# Side-chain swaps in an antibody Fv against a helix-turn-helix regulator

The target is a helix-turn-helix transcriptional regulator from Bacillaceae.

Target sequence: MKLKIGALIEESGLKKRYVAKELGVNENTLTNWTKNRSMPKLDQAVELADILNCKVEDLYENTPASK

Starting Fv, with heavy (HC) and light (LC) chains each numbered sequentially: VH: EVQLVQSGAEVKKPGASVKVSCKASGYKRLGRRRHWVRQAPGQGLEWIGGIRRLSGKTKYRRKFQGRVTMTADTSTSTVYMELSSLRSEDTAVYYCTRDIVRGGIYVIDYWGQGTLVTVSS VL: DVQVTQSPSSLSASVGDRVTITCRSSQSIDDDDGDTFLSWYLHKPGKAPQLLIYGASSRASGVPDRFSGSGSGTDFTLTISSLQPEDFATYYCLQNEYRTLTFGQGTKVEIK

Folding the sequences together gives this model.
Amino acid sequence: MKLKIGALIEESGLKKRYVAKELGVNENTLTNWTKNRSMPKLDQAVELADILNCKVEDLYENTPASK
Amino acid sequence: EVQLVQSGAEVKKPGASVKVSCKASGYKRLGRRRHWVRQAPGQGLEWIGGIRRLSGKTKYRRKFQGRVTMTADTSTSTVYMELSSLRSEDTAVYYCTRDIVRGGIYVIDYWGQGTLVTVSS
Amino acid sequence: DVQVTQSPSSLSASVGDRVTITCRSSQSIDDDDGDTFLSWYLHKPGKAPQLLIYGASSRASGVPDRFSGSGSGTDFTLTISSLQPEDFATYYCLQNEYRTLTFGQGTKVEIK
């Protein structure tokens, strides 16, 4: 599974530091997600999708059903 | 771009409920949240609450907790605010707003045209 | 909860006057990165509020240069350098740091 978080942050126009602050994570953690070095926990993914104004399934290359 | 179009004026009796709609007329720059803000005659702007458009998560001002419900219908790009147990003090113009990213953060920039709700006995 | 207080509640002025309105929050609403979560709005009866300033000092698109904002932390100022006839209105500051919105009580600018 491949994350699209870096592209979504860029498209949003939000400062990466602002996104990290809103999530309550340090900027290095967010950078690791953008580089596919680690993955957010489910609750972090839900909150990140909300901050980026997208759906959780938009964070992934593939679009699995989440129900 | 996007415009926020609100439903028409309402006249209600005390104790009734009112449901005001706010529809986005476009698919770009829809924003993350909608806020509802009202102005009673001779009064300032008062925040009622907000709703996150995609998740439906809400946050209400304490004063309105228990009387207000906000919902979102993403298929129609419409949010709703329902205020129950109406009193004469609820007579006001009700506005919906959007936020968008400006300068790297979310900013409230655009407001609907307003909906007059009159509560009279 | 963050409280936001405007001063003055009203003022009378003439066209061409310099007008200053202050907004004070009970808590700091900026961060060390230079982001400040304070906005200023103009509101005329029968019209929707209009964004003037965001981030304490950034002018919104289409807003004339005579409008400027300043301040940081808890103390903020909106200045109109030369009041025009269309500027007679009520002005509100808004804090949006804490996921709730807090408006100041408004400052009514009236013709002298």

All structures and binding effects described here are computed, and would need experiments to confirm them.

## The HC CDR3 and CDR1 loops

Round 1 makes the double swap HC G104Y+I105L. HC G104 forms a backbone-to-backbone hydrogen bond with target K15, and HC I105 rests against target Y18. The modelled interaction gets much weaker, so the starting design stays. The variant cannot be placed reliably on the target. Losing glycine may distort the loop, but the effects of the two swaps cannot be separated.

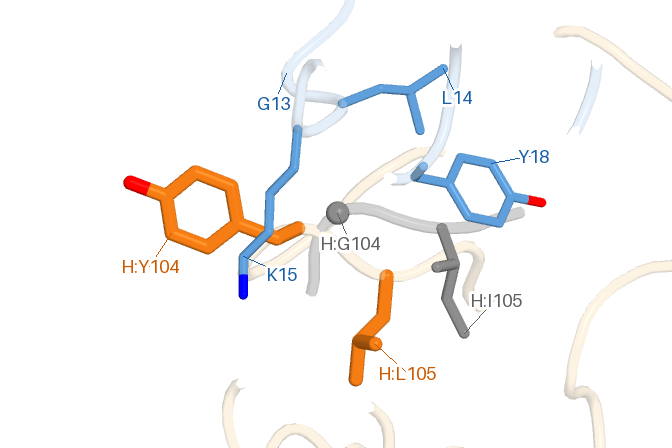
HC G104Y+I105L near target G13, L14, K15 and Y18, with old side chains in gray, new ones in orange and target residues in blue. These views use one predicted model apiece and draw its polar contacts as dashes; the text follows the consensus of the predictions, so the two can differ.

Round 2 tries HC R29Y, replacing an arginine that has no consistent target contact. The modelled interaction is essentially unchanged, and the swap is not kept. The tyrosine lies against target N53 and HC R33 gains a salt bridge to target E22, while HC G31 loses its backbone hydrogen bond to target N53. These changes may offset one another.

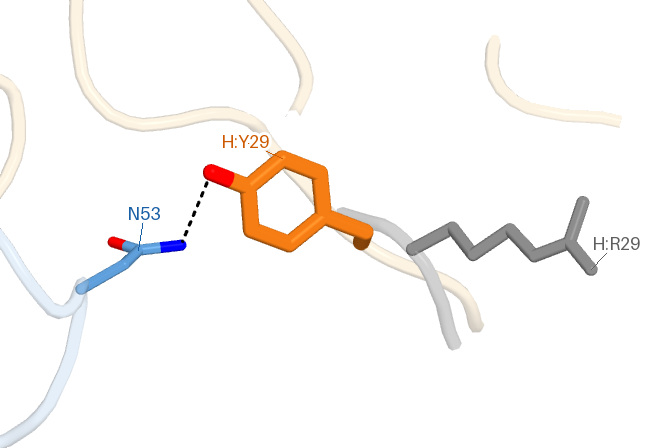
HC R29Y beside target N53.

In round 3, HC Y106N replaces a tyrosine that packs against target L14 and Y18 and hydrogen-bonds to the backbone of target I51. The result is a far weaker modelled interaction, and the swap is dropped. No dependable binding geometry emerges. Asparagine is probably too short and polar to cover this hydrophobic patch and reach the same backbone.

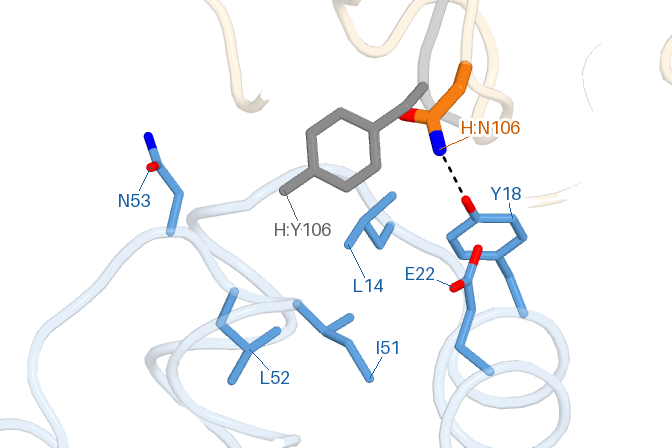
HC Y106N among target residues including L14, Y18 and I51.

Round 4 introduces HC V101N where valine sits against target G13 and L14. The modelled interaction weakens sharply, so valine stays. The variant's position on the target is uncertain. A plausible cause is that an amide pressed against a nonpolar surface gives up water without finding new hydrogen-bond partners.

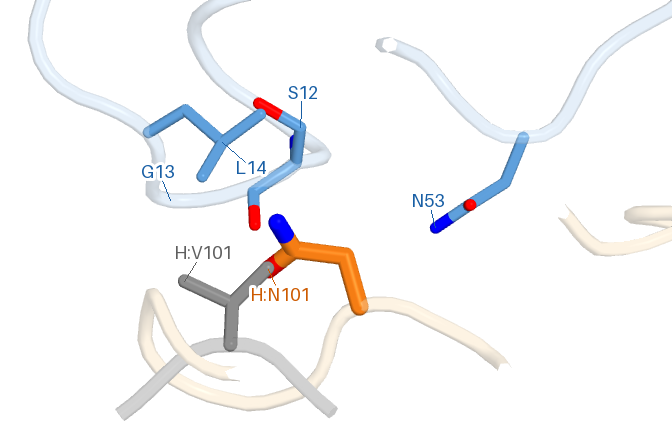
HC V101N with target S12, G13, L14 and N53.

Round 5 tests HC Y106W, again replacing the tyrosine that links target L14, Y18 and the I51 backbone. This makes the modelled interaction much weaker and is discarded. No reliable complex is predicted. Tryptophan is still aromatic, but its larger ring may fit poorly, and it lacks tyrosine's terminal hydroxyl.

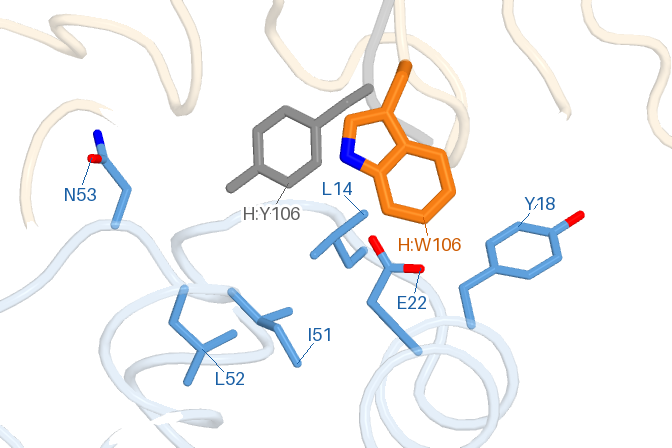
HC Y106W near target L14, Y18, E22 and I51.

Round 6 puts an aliphatic side chain at the same site between target L14, Y18 and I51, with HC Y106L. The modelled interaction gets weaker, and tyrosine is retained. Leucine still touches target L14 but loses the Y18 contact and the I51 hydrogen bond. Elsewhere, HC R32 gains a bond to the target S12 backbone, while several contacts disappear, including the salt bridge from HC R52 to target E47. Hydrophobicity seems to supply only part of what tyrosine offers.

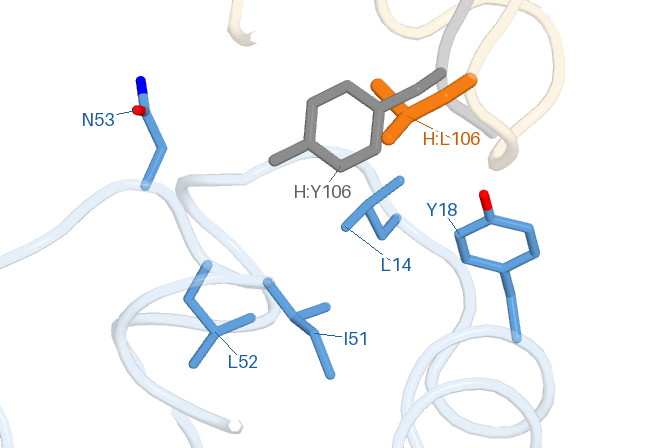
HC Y106L with target L14, Y18 and I51.

Round 7 makes the single swap HC G104E at the glycine whose backbone bonds to target K15. A large drop in modelled interaction strength follows, and the starting design remains the best design so far. The variant has no trustworthy placement, although target K15 and R17 offer positive charge nearby. The loop may need glycine's small size or backbone freedom more than a complementary charge.

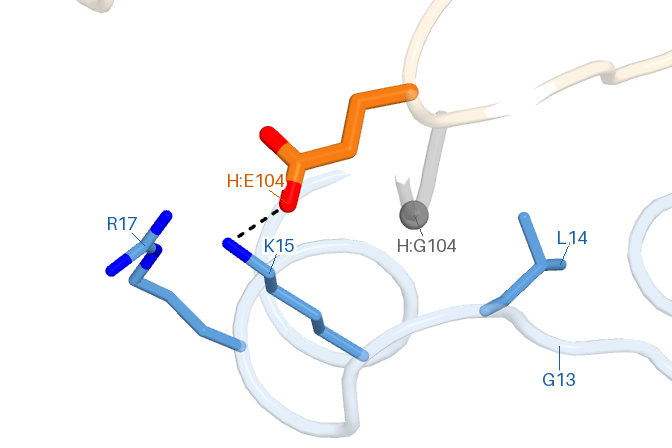
HC G104E near target G13, L14, K15 and R17.

## The HC loops around target D50 and N53

Round 8 combines HC R32N+G103P. HC R32 forms a salt bridge with target D50, bonds to its backbone and lies against target D50, I51 and N53, while HC G103 only grazes target K15. The pair weakens the modelled interaction and is set aside. The predicted arrangement is too uncertain to assign new contacts. Proline could restrict the CDR3 backbone, though neither swap is tested alone here.

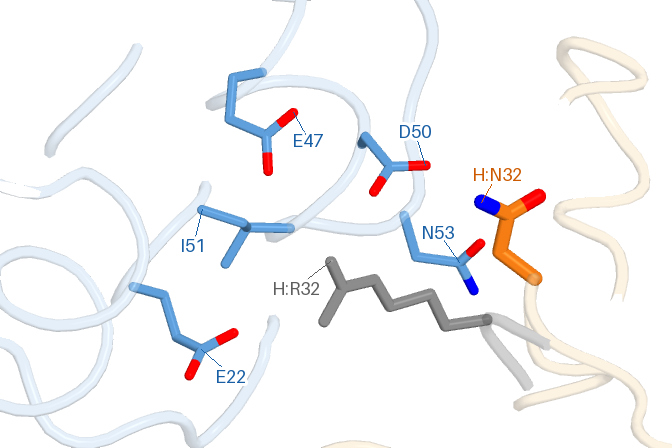
HC R32N, with the variant superimposed on the earlier design's pose, near target D50, I51 and N53.

Round 9 combines HC R32N+R52Y. Both arginines form salt bridges with target D50 and pack against it, and HC R52 also pairs with target E47. The modelled interaction gets stronger, and both swaps enter the best design so far. HC N32 keeps the bond to the target D50 backbone and the contact with N53, HC Y52 lies against target D50, and HC L54 loses contact with target N53. Neutral side chains may fit this surface well enough to outweigh the lost salt bridges, but the gain belongs to the pair.

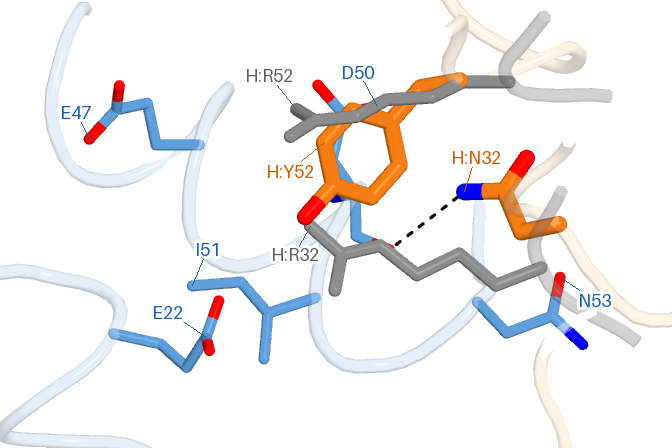
HC R32N+R52Y with target E22, E47, D50, I51 and N53.

Round 10 applies HC R29Y to this new background, where the arginine still lacks a stable target contact. The swap strengthens the modelled interaction and is carried forward. The tyrosine makes no lasting contact either. However, HC N32 now packs against target D50 and trades its bond to that residue's backbone for bonds to the backbones of target A49 and C54, while HC L54 loses contact with target C54. The benefit is probably indirect, through loop positioning, and comparison with round 2 suggests that it depends on the accompanying swaps.

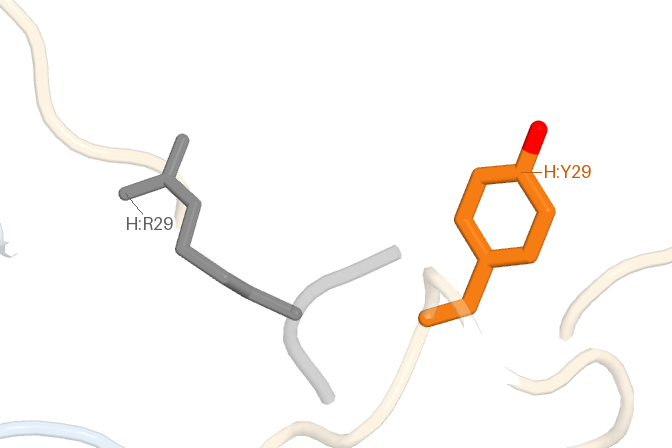
HC R29Y, with the old binder superimposed on the new pose and no target residue close enough to draw.

Round 11 tests HC R53W at a residue that hydrogen-bonds to target D50 through its own backbone. The modelled interaction comes out weaker, so arginine stays. Tryptophan preserves that bond, and HC Y29 and LC D32 gain contacts with target N53 and R17, respectively. HC N32 gains a backbone bond to target D50 but loses its packing there and its bonds to target A49 and N53. Disturbing that network may explain the cost.

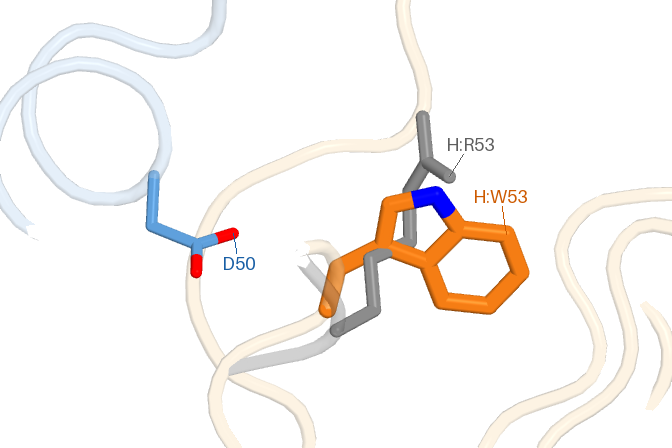
HC R53W beside target D50.

In round 12, HC G31L replaces a glycine that only brushes target N53. Modelled strength holds about level, and the swap is not adopted. HC L31 hydrogen-bonds to target N53 through its backbone, HC K57 gains packing against target E47, and packing against target R17 passes from LC D33 to LC D32. The leucine side chain itself appears to add little.

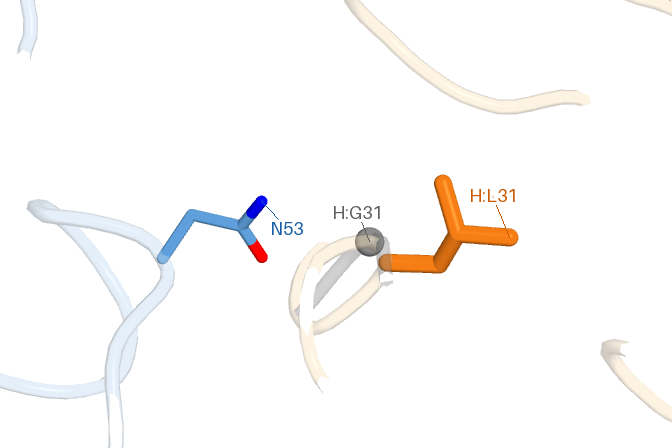
HC G31L beside target N53.

Round 13 restores the original arginine with HC N32R. The asparagine bonds to the backbones of target A49 and C54, rests against target D50 and N53, and uses its own backbone to bond to N53. The modelled interaction becomes much weaker, so asparagine is kept. Arginine retains only the packing against target N53 and does not recover its earlier salt bridge. This isolated reversal supports asparagine in the current background, probably because a short amide suits the nearby target backbone.

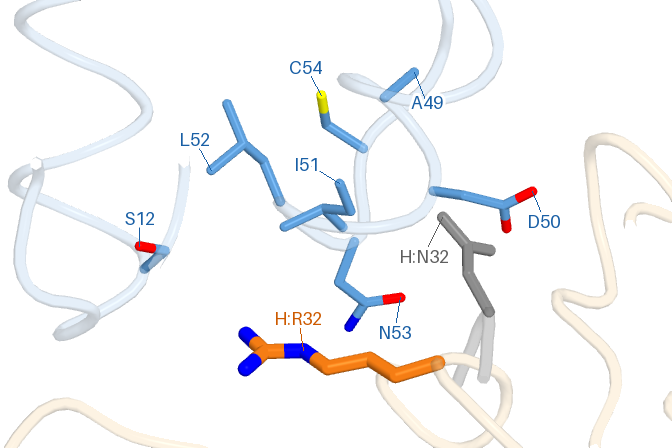
HC N32R among target residues including A49, D50, N53 and C54.

## HC CDR3 against target L14

Round 14 introduces HC V101P at the valine that contacts target G13 and L14. The modelled interaction grows stronger, making this the best design so far. Proline fits against target S12, L14 and N53, while HC K57 and LC D33 gain packing against target E47 and K15, respectively. The bond from HC G104 to target K15 is lost, as is the packing of HC I105 against target Y18 and of HC N32 against target N53. Unlike the asparagine in round 4, proline keeps the site nonpolar, and its ring may also hold the loop in a useful shape.

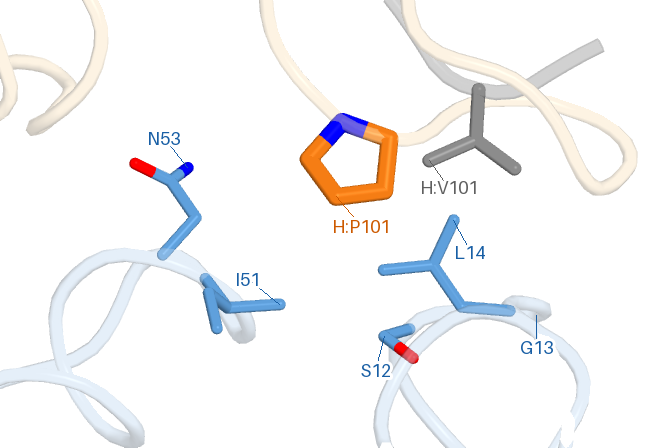
HC V101P with target S12, G13, L14, I51 and N53.

Round 15 tries HC Y106I, with the tyrosine still contacting target L14 and Y18 and bonding to the I51 backbone. The modelled interaction is far weaker, and the swap is rejected. Isoleucine keeps both packing contacts but cannot make the hydrogen bond, and LC F37 and LC Y98 lose contact with target Y18. The tyrosine may therefore both anchor its own loop and help seat the target against the LC.

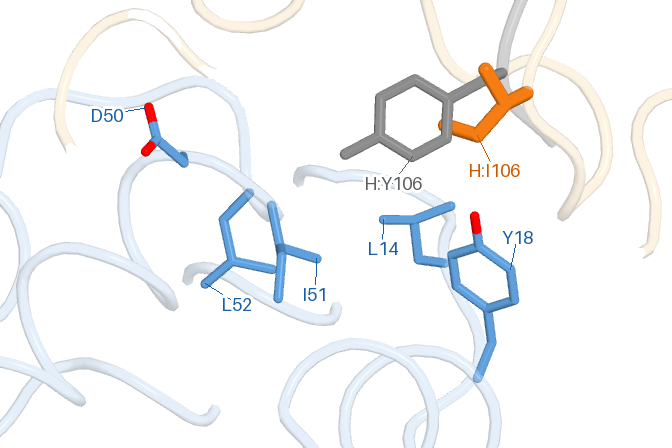
HC Y106I near target L14, Y18 and I51.

## The LC loops and neighboring HC contacts

Round 16 makes the swap LC D35F at an aspartate that forms a salt bridge with target K15. There is no appreciable change in the modelled interaction, so aspartate stays. Phenylalanine lies against the same lysine. Packing along its hydrocarbon portion may roughly compensate for the lost charge pair.

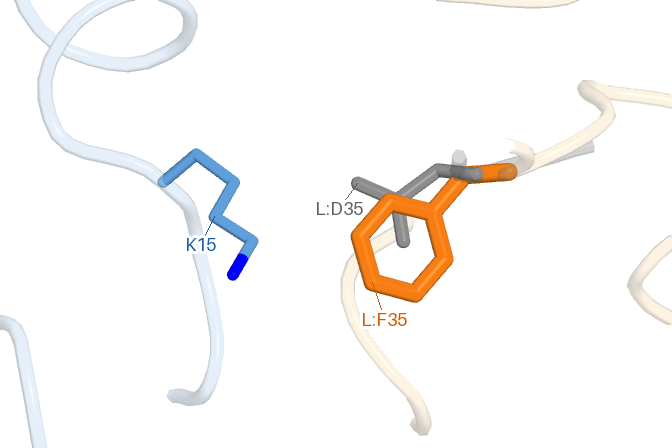
LC D35F beside target K15.

Round 17 combines HC L54Y + LC Y98D. The leucine rests against target A49 and D50 and bonds to D50 through its backbone, while the tyrosine contacts target Y18 and K21. Together the swaps greatly weaken the modelled interaction, and neither is kept. HC Y54 retains the target D50 contacts but loses A49, and LC D98 makes only a glancing contact with target E22. Lost packing at either site could be responsible.

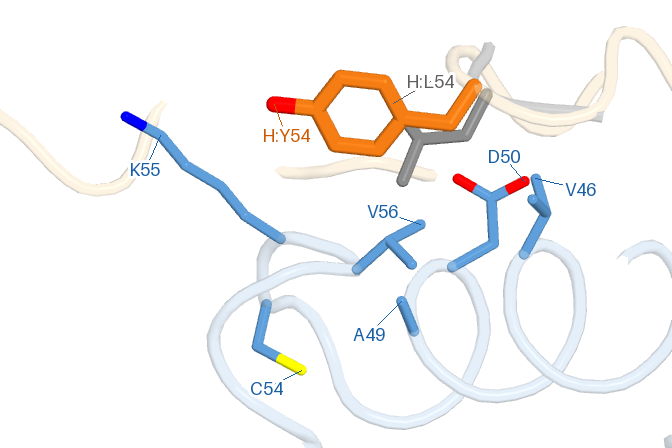
HC L54Y near target V46, A49, D50 and C54.

Round 18 repeats HC Y106W in the current background, where tyrosine still spans target L14, Y18 and the I51 backbone. The modelled interaction gets weaker, leaving the best design so far unchanged. Tryptophan packs against target L14, Y18 and I51 and hydrogen-bonds to Y18. However, the I51 backbone bond is gone, and LC Y98 loses its contacts with target Y18 and K21. As with isoleucine, local packing does not seem to replace tyrosine's particular shape and hydroxyl.

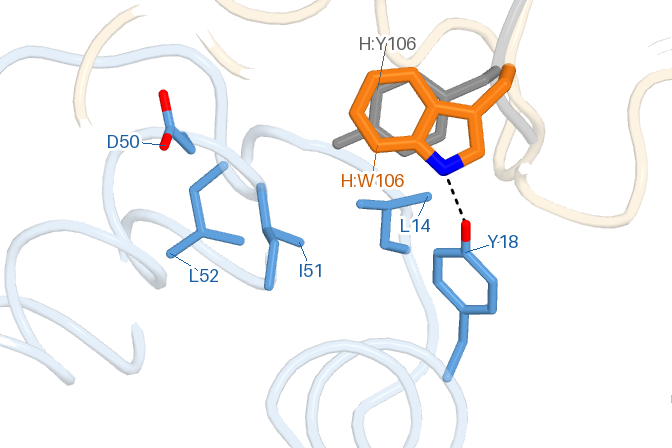
HC Y106W with target L14, Y18, D50, I51 and L52.

## The whole interface

The best design overall carries HC R29Y+R32N+R52Y+V101P and an unchanged LC. Its modelled interaction is much stronger than that of the starting design, and its interface is predicted with confidence.

Final sequence: VH: EVQLVQSGAEVKKPGASVKVSCKASGYKYLGNRRHWVRQAPGQGLEWIGGIYRLSGKTKYRRKFQGRVTMTADTSTSTVYMELSSLRSEDTAVYYCTRDIPRGGIYVIDYWGQGTLVTVSS VL: DVQVTQSPSSLSASVGDRVTITCRSSQSIDDDDGDTFLSWYLHKPGKAPQLLIYGASSRASGVPDRFSGSGSGTDFTLTISSLQPEDFATYYCLQNEYRTLTFGQGTKVEIK

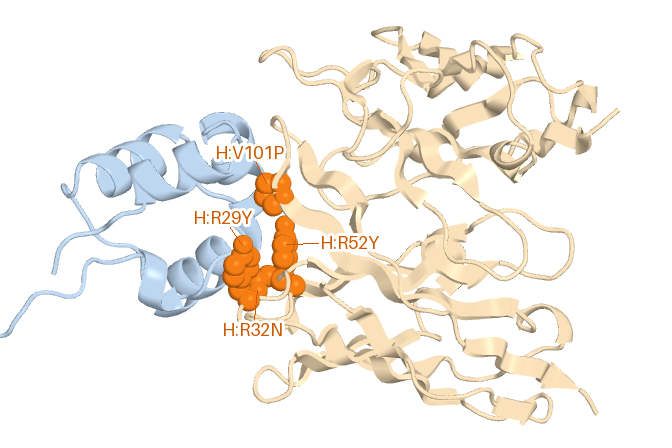
The whole final complex, with the target in pale blue, the binder in pale orange and the side chains changed by HC R29Y+R32N+R52Y+V101P as orange spheres.

Around target L14 and Y18, the predictions favor tyrosine at HC 106, which combines aromatic packing with a hydrogen bond to the target I51 backbone. They also favor a compact nonpolar residue at HC 101, with proline ahead of valine, and glycine at HC 104. Along target A49 to C54, they favor a short amide at HC 32 that bonds to the target backbone. HC Y52 accompanies it but is never tested alone, and HC Y29 helps only once that pair is present.

At the edges, the model retains salt bridges from LC D35 and LC D32 to target K15 and R17, from HC R33 and LC R99 to target E22, and from HC K57 to target E47. Of these binder positions only LC 35 is tested, and phenylalanine serves about as well there.

The predictions argue against replacing HC Y106, and against asparagine at HC 101, glutamate at HC 104, tryptophan at HC 53 or a return to arginine at HC 32. They also disfavor changing HC L54 and LC Y98 together to tyrosine and aspartate. At the positions tested, they favor close fit and hydrogen bonds to the target backbone over simply matching nearby charges.